# Fitting a minibinder to the thioester hydrolase YbgC

This site asks a binder to cover greasy side chains while accommodating the charged ones around them. The target is the acyl-CoA thioester hydrolase YbgC from the PVC group of bacteria, and the binder has 67 residues. All structures and changes in binding here come from computation, not measurement.

Target sequence: MSETPLASCKTVIRVRYCETDAMSYLHHANFFNYFEIGRTELFRQQGGNYRTMEERGFFLVVVHIECDYKSPGRYDDELTLETRLARQTPAKLEHEYTVMRGETLIAKGKSTLACVDRTGQVQRLTDEILFGDRLSKSRV

Starting binder: QSLYEQFYEIIESWLEEEEEELLEEAEEGGDKEKKKKAKFTEKEIEEKVEENFDVYLAINGYHFAHQ

Predicted complex (target, then binder):
């Protein structure tokens, strides 16, 4: 849904020459890399850190990702990527993505992430799993 | 045991943990309405299973492909 997200952030991305194809357009696959940048920054904004989470033995994995291409991006375009955490369930993080060049809609996307441990077993999405031990914060 | 049944047991266990957390919060805050709503029904468990089952299938179907 495009209603109020649980969290959101905006990321500015400059399209690099190496990201463009033979038509001088931003290659479609690079949008998935942009989405990853966006959700990594959103998680950091929420107080999380993927590396620290992984050191604790918990891994966010992509189980679905999609992109709808509306207008082409080009080398040296300045894009604004809005990343939204649209929904969190016991097993899923659902993100939505909007890529704009000024007022022009370039692309929209969605992803679904799950959490697994080192053995590949599905994990409940809790604040402790995502952000670590919260007991030290409650010692006051 | 089917994947659905396996995941049902997992979700049931997770919701029991949540029930315990909600009960603790309600007792600490004295909130009767929270305490009344701390239990999940079988229908609510089934709804959570169905809502999240695509993830369980993906993990078990592609357990080595999504790393």
């Amino acid at each position: 849904m495009s209603e109020t997200p649980l969290a959101s952030c905006k990321t500015v991305i400059r399209v690099r020459y190496c990201e463009t194809d033979a038509m001088s357009y931003l290659h479609h696959a690079n949008f998935f890399n942009y989405f990853e940048i966006g959700r990594t920054e959103l998680f950091r904004q929420q107080g999380g850190n993927y590396r620290t989470m992984e050191e604790r033995g918990f891994f966010l994995v992509v189980v679905h990702i999609e992109c709808d291409y509306k207008s082409p991006g080009r080398y040296d375009d300045e894009l604004t990527l809005e990343t939204r955490l649209a929904r969190q369930t016991p097993a899923k993080l659902e993100h939505e993505y909007t890529v704009m060049r000024g007022e022009t809609l370039i692309a929209k996307g969605k992803s679904t992430l799950a959490c697994v441990d080192r053995t590949g077993q599905v994990q409940r999405l809790t604040d402790e799993i995502l952000f670590g031990d919260r007991l030290s914060k409650s010692r006051v | 045991q089917s994947l659905y049944e396996q995941f049902y047991e997992i979700i049931e266990s997770w919701l029991e943990e949540e029930e315990e957390e909600l009960l603790e919060e309600a007792e600490e805050g004295g909130d009767k309405e929270k305490k009344k709503k701390a239990k999940f029904t079988e229908k609510e468990i089934e709804e959570k299973v169905e809502e999240n089952f695509d993830v369980y299938l993906a993990i078990n179907g592609y357990h080595f492909a999504h790393q």

On the target, Val63, Pro90, Ala91, Ala114, Val116 and Val122 offer nonpolar surface, with Arg87, Lys92 and Arg124 nearby. The binder's first helix brings Ile10, Trp14, Glu17 and Glu21 to the target's loops, while its second reaches the strands as well. Each candidate carries substitutions in the binder and is compared with the parent sequence, the best design up to that point.

## D54F and A58E

What's the likely effect of D54F with A58E?

Prediction: Likely a large loss in binding. In the parent sequence, Asp54 forms a salt bridge with target Lys92, and Ala58 rests against target Val63. The candidate has no reliable docked structure, but removing an ion pair and putting a charge beside valine could both be costly.

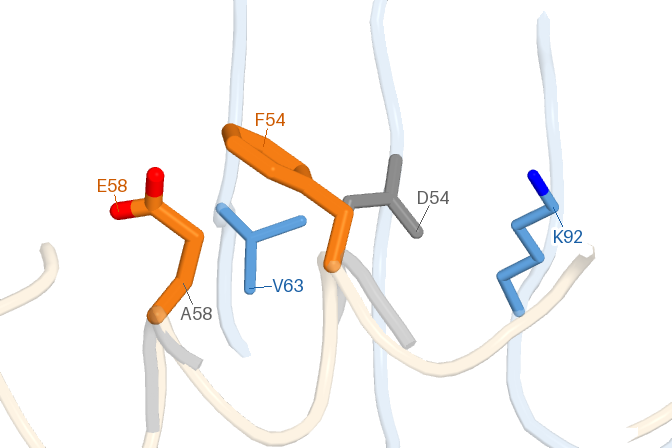
D54F and A58E near target Lys92 and Val63, with old side chains gray, new ones orange and target residues blue. Dashes in these pictures mark polar contacts in a single prediction; a bond that most other predictions lack is treated as absent in the text.

## E17G, E18D, K48E and V55E

How would you characterise the effect of E17G, E18D, K48E and V55E?

Prediction: Unfavourable, with binding expected to suffer. No trustworthy pose emerges. Gly17 cannot keep the salt bridge to target Arg124, and Glu55 puts a charge where valine meets target Lys92 and Ala114. Positions 18 and 48 only graze the target beforehand, making them less obvious suspects.

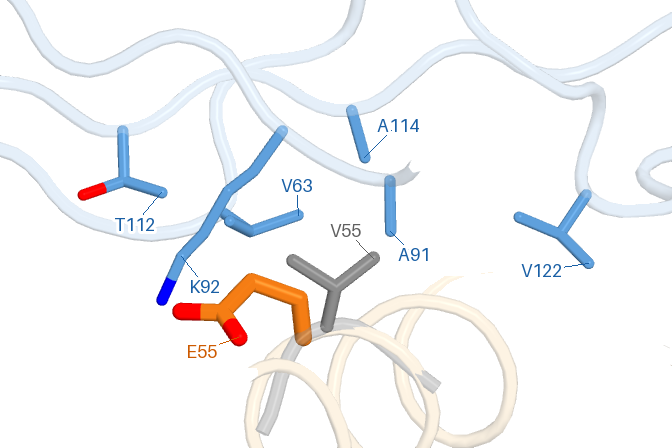
V55E amid target Val63, Ala91, Lys92 and Ala114.

## E17F and I59F

Is the E17F, I59F candidate a gain or a loss?

Prediction: Seemingly a large loss. Phe17 gives up the charge that pairs with target Arg124, while Phe59 may be too bulky where isoleucine meets target Val116 and Val122. The modelled placement is too uncertain to confirm either explanation.

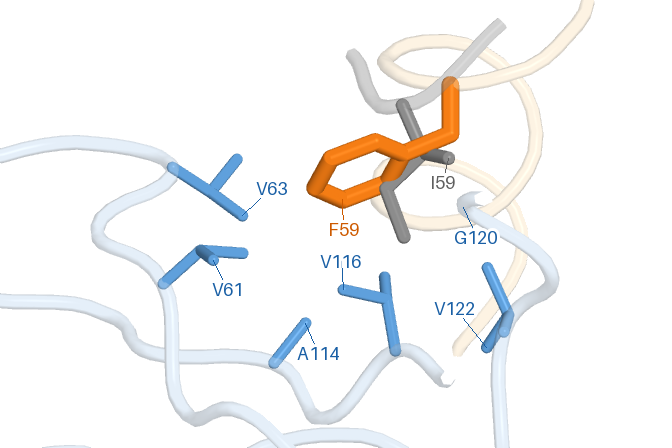
I59F beside target Val116 and Val122.

## N52L and V55F

What's the likely effect of N52L with V55F?

Prediction: Likely much weaker binding, with no dependable pose. Asn52 hydrogen-bonds to target Thr89 and the backbone of Ala91, which a leucine side chain cannot do. Phenylalanine may also crowd the space Val55 fills against target Lys92 and Ala114.

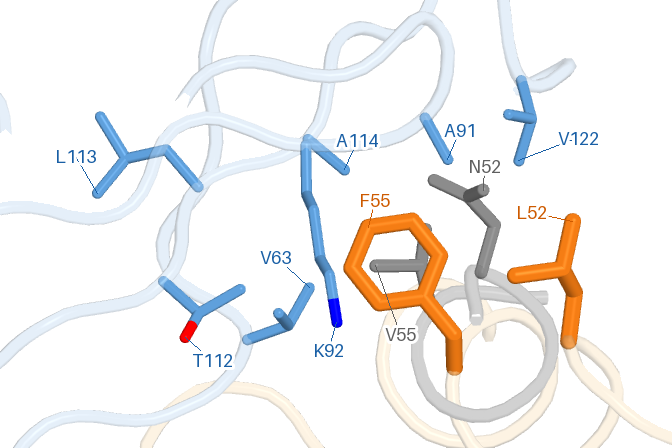
N52L and V55F near target Ala91, Lys92 and Ala114.

## W14A and V55F

How do W14A and V55F affect binding?

Prediction: Very unfavourably, and the binder cannot be placed reliably. Trp14 spreads across target Pro90, Ala91, Val122, Gln123 and Arg124, a surface alanine is too small to cover. Phe55 is present again, so the blame cannot go to Ala14 alone.

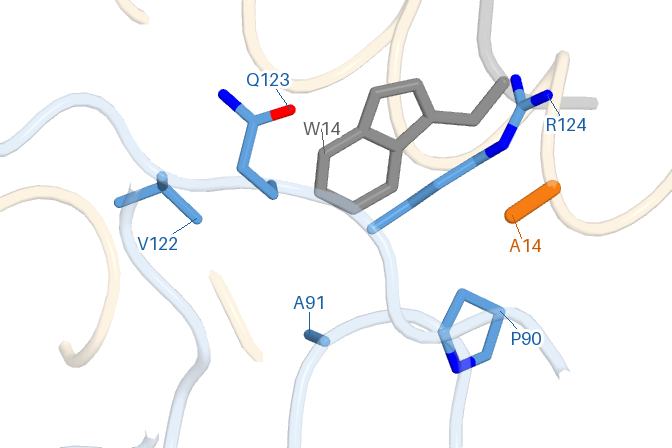
W14A facing target Pro90, Ala91 and Val122 through Arg124.

## F7L and E51S

Would you call F7L with E51S a gain or a loss?

Prediction: Seemingly a heavy loss. Phe7 only brushes target Ala91 and Val122, whereas Glu51 lies against target Arg87 and Thr89 and pairs with the arginine's charge. Serine's lack of reach and charge is a plausible cause, though the docking remains unresolved.

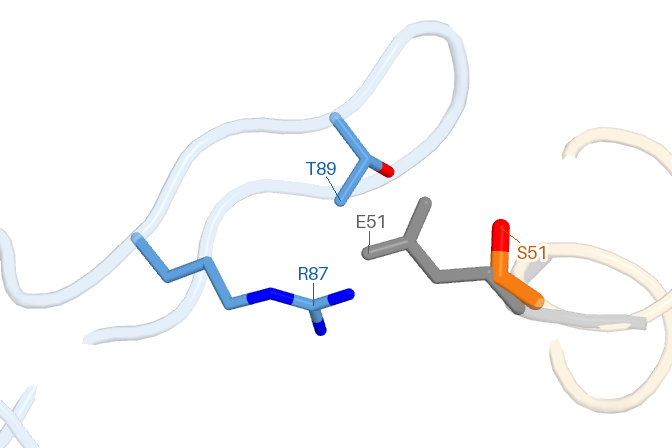
E51S beside target Arg87 and Thr89.

## E18R and N52D

What's the likely effect of E18R with N52D?

Prediction: Likely a gain in binding. Asp52 keeps asparagine's hydrogen bonds to target Thr89 and the Ala91 backbone, and its charge may suit this basic neighbourhood. Arg18 replaces a glancing contact with a like charge near target Arg124, which does not explain a gain. Both substitutions enter the parent sequence.

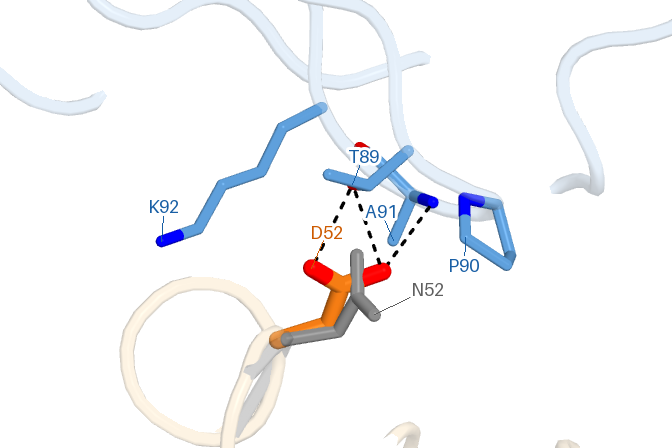
N52D beside target Thr89 through Lys92.

## R18L, E21P, D52G and A58E

How would you characterise R18L, E21P, D52G and A58E together?

Prediction: Strongly unfavourable, with no credible complex. Leu18 removes a like charge near target Arg124, but Pro21 removes a salt bridge to it and may distort the helix. Gly52 has no side chain to hydrogen-bond with target Thr89, and Glu58 again brings charge toward target Val63.

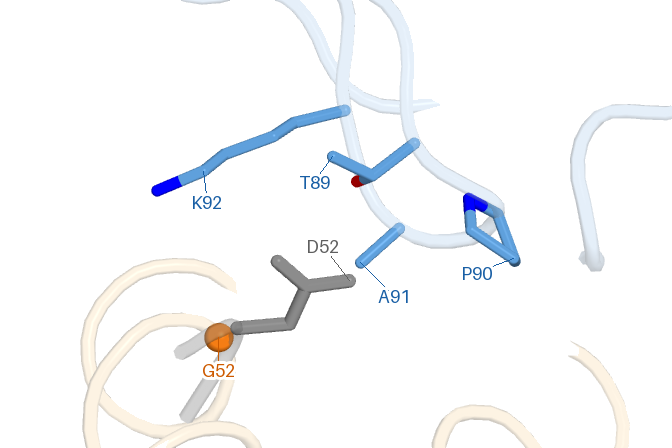
D52G beside target Thr89 through Lys92.

## I10V, E17S, E21Y and E51A

Do I10V, E17S, E21Y and E51A add up to a gain or a loss?

Prediction: Seemingly a large loss. The acids that pair with target Arg124 and Arg87 all disappear, and Val10 offers target Val122 a shorter side chain. Lost charge complementarity is a reasonable inference, although no firm pose supports it.

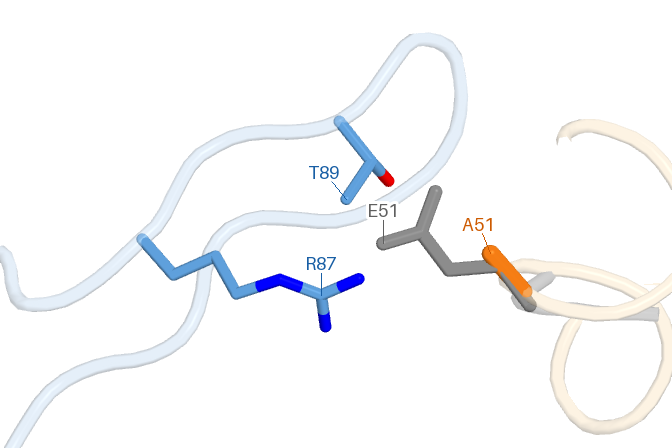
E51A beside target Arg87 and Thr89.

## I10V, E21I, K48P and A58N

What's the likely effect of I10V, E21I, K48P and A58N?

Prediction: Likely a steep drop in binding, with the placement left uncertain. Val10 trims the group touching target Val122, and Ile21 cannot pair with target Arg124. Proline may disrupt the helix where Lys48 meets target Pro90, while Asn58 presents a polar group to target Val63.

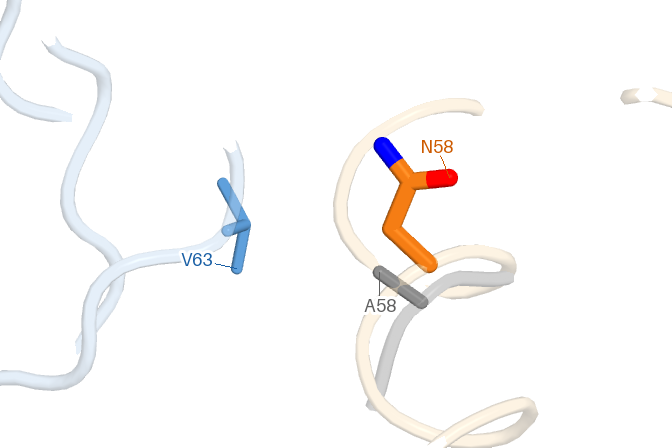
A58N next to target Val63.

## E20K, K48Y, I59L and Y62M

How do E20K, K48Y, I59L and Y62M affect binding?

Prediction: Favourably, with binding expected to improve. Leu59 retains isoleucine's contacts with target Val116 and Val122 and also reaches Val63 and Ala114, suggesting that its branching fits this patch better. Tyr48 takes over the contact with target Pro90, Met62 newly skims target Val62 and Val63, and position 20 stays clear.

Binder Glu51 also gains a salt bridge to target Lys92, though it loses packing against Arg87 and approaches the like-charged Glu94. The credit cannot be divided, and all four substitutions are kept.

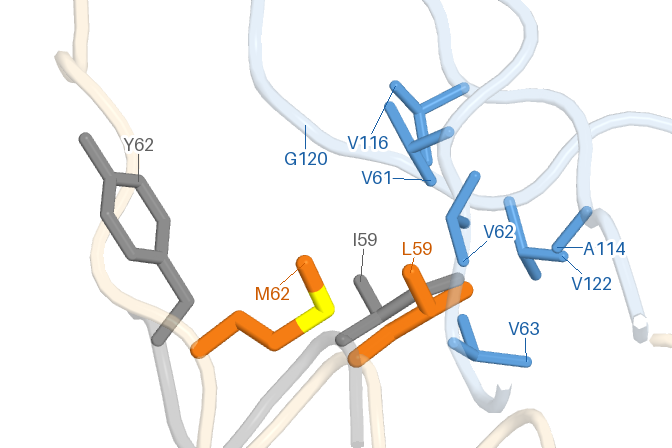
I59L and Y62M near target Val62, Val63, Ala114, Val116 and Val122.

## W14M and E24A

Is W14M with E24A a gain or a loss?

Prediction: Seemingly a large loss, without a convincing pose. Glu24 has no lasting target contact, so suspicion falls on position 14. Flexible methionine probably covers the target's Pro90 and Val122 loops less well than tryptophan's broad, rigid rings.

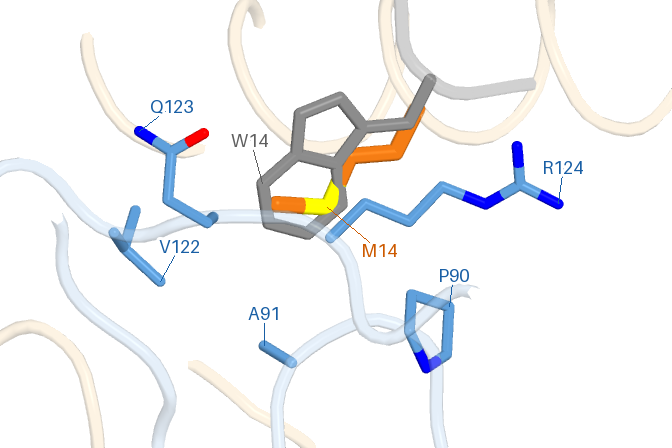
W14M facing target Pro90, Ala91 and Val122 through Arg124.

## W14F and K35A

What's the likely effect of W14F with K35A?

Prediction: Likely a loss in binding. Phe14 still meets target Pro90, Val122, Gln123 and Arg124, but misses Ala91. Position 35, in a binder loop, stays off the target throughout, which suggests that the smaller ring is the problem.

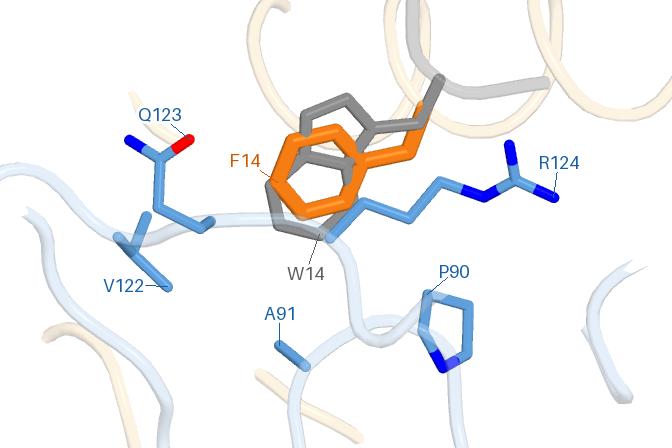
W14F facing target Pro90, Ala91 and Val122 through Arg124.

## W14M, E24A, K34A and D54G

How would you characterise W14M, E24A, K34A and D54G together?

Prediction: Strongly unfavourable for binding. Met14, like phenylalanine, misses target Ala91, and Gly54 forfeits the salt bridge to target Lys92. Positions 24 and 34 remain outside the interface. New packing of binder Arg18 against target Arg124, and binder Glu51 against target Lys92, apparently cannot compensate.

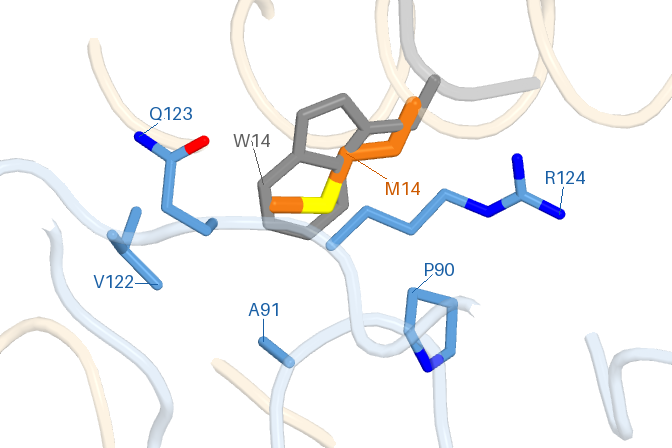
W14M beside target Pro90, Ala91 and Val122 through Arg124.

## I10M and E51W

Would you call I10M with E51W a gain or a loss?

Prediction: Seemingly a large loss. Trp51 lies against target Arg87, Thr89 and Glu94 and hydrogen-bonds to Glu94, but surrenders the salt bridges to Arg87 and Lys92. Met10 only grazes target Val122. Binder Ala58 and Leu59 also lose touch with target Val63 and Ala114 respectively, so the bulky ring may be shifting the helix.

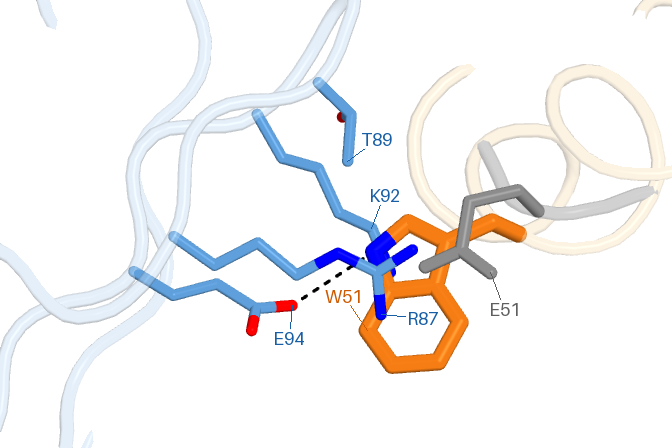
E51W among target Arg87, Thr89, Lys92 and Glu94.

## E21R, E24Y, D54I and L59F

What's the likely effect of E21R, E24Y, D54I and L59F?

Prediction: Likely far weaker binding, with no settled pose. Arg21 reverses the charge facing target Arg124, Ile54 cannot pair with target Lys92, and Phe59 may overfill leucine's place among the target's valines. Position 24 has no steady contact to lose.

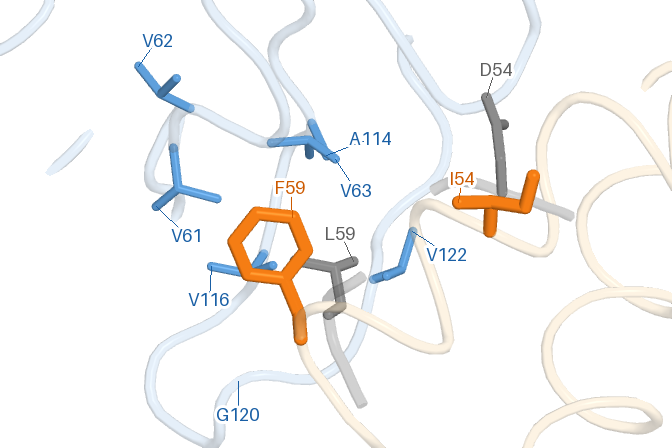
D54I and L59F, with target Val63, Ala114, Val116 and Val122.

## E25W and E51R

How do E25W and E51R affect binding?

Prediction: Unfavourably, with binding expected to weaken. Arg51 keeps the backbone hydrogen bond with target Lys92 and lies along Arg87 and Thr89. However, a like charge near Arg87 replaces the salt bridges to Arg87 and Lys92. This reversal is the likelier cause, since position 25 stays off the target.

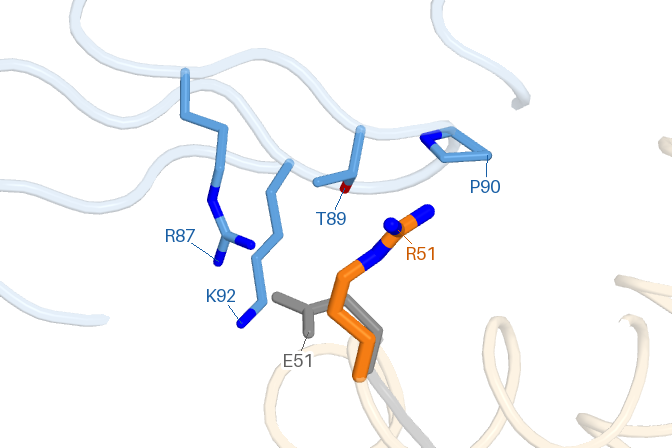
E51R near target Arg87, Thr89 and Lys92.

## I11M and H63F

Is I11M with H63F a gain or a loss?

Prediction: Seemingly a gain. Met11 settles against target Pro90, which isoleucine only brushes. Binder Phe63 meets target Val116 and Gly120, whereas histidine has no stable contact, and binder Phe64 now reaches Gly120 too. Wider nonpolar coverage probably helps, and both substitutions join the parent sequence.

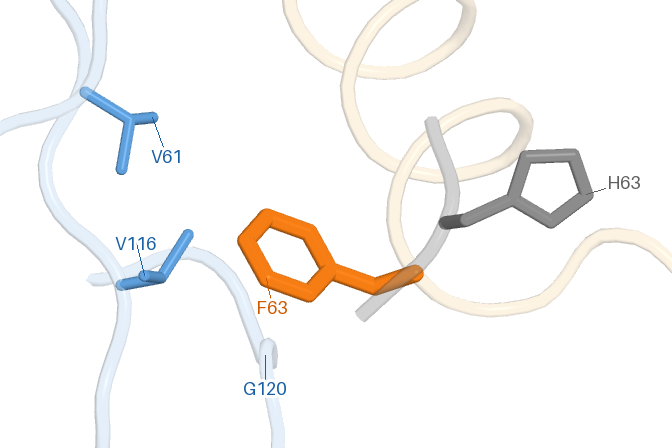
H63F near target Val61, Val116 and Gly120.

## D52Q and F63Q

What's the likely effect of D52Q with F63Q?

Prediction: Likely a loss in binding. Gln52 preserves the hydrogen bonds to target Thr89 and Ala91 and adds contact with Lys92, but drops the negative charge. Gln63 leaves target Val116 and only skims Thr119 and Gly120, while binder Phe64 loses Gly120. Either substitution could be responsible.

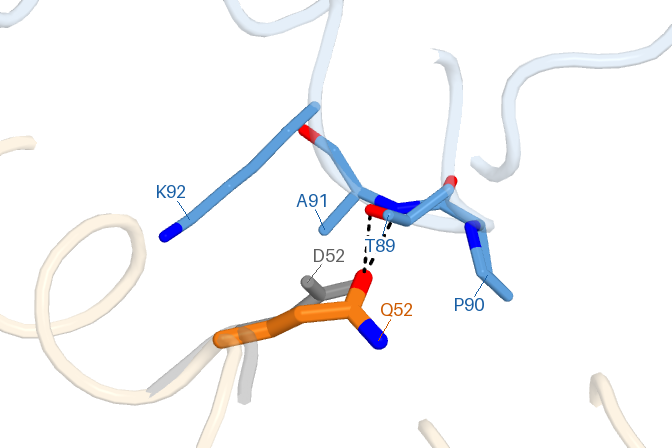
D52Q beside target Thr89 through Lys92.

## The best design and what the target wants

The best design carries I11M, E18R, E20K, K48Y, N52D, I59L, Y62M and H63F. It has a confidently modelled interface and is predicted to bind far better than the starting binder.

Best sequence: QSLYEQFYEIMESWLEEREKELLEEAEEGGDKEKKKKAKFTEKEIEEYVEEDFDVYLALNGMFFAHQ

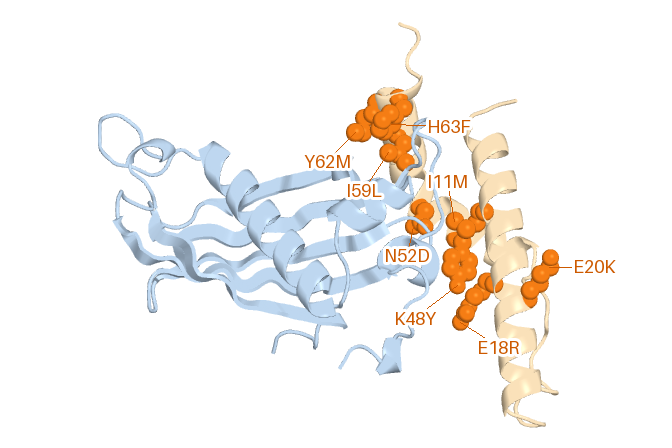
The whole final complex, with the target pale blue, the binder pale orange and side chains that differ from the start as orange spheres.

The predictions favour a nonpolar centre bordered by acids, though substitutions always come in groups, so individual roles are inferred. In the first helix, Trp14 spans the target's loops, flanked by Ile10 against target Val122 and Met11 against target Pro90. In the second, compact Val55 and Ala58 accompany Leu59 and Phe63, which reach the target's valine-rich patch.

The favoured acids are Glu17 and Glu21 for target Arg124, Glu51 for target Arg87 and Lys92, and Asp54 for target Lys92. Position 52 suits a short hydrogen-bonding side chain, with aspartate in the best design.

The predictions argue against shrinking Trp14, neutralising or reversing those acids, placing polar groups at 55, 58 or 63, putting phenylalanine at 55 or 59, and introducing proline or glycine into the contacting helices.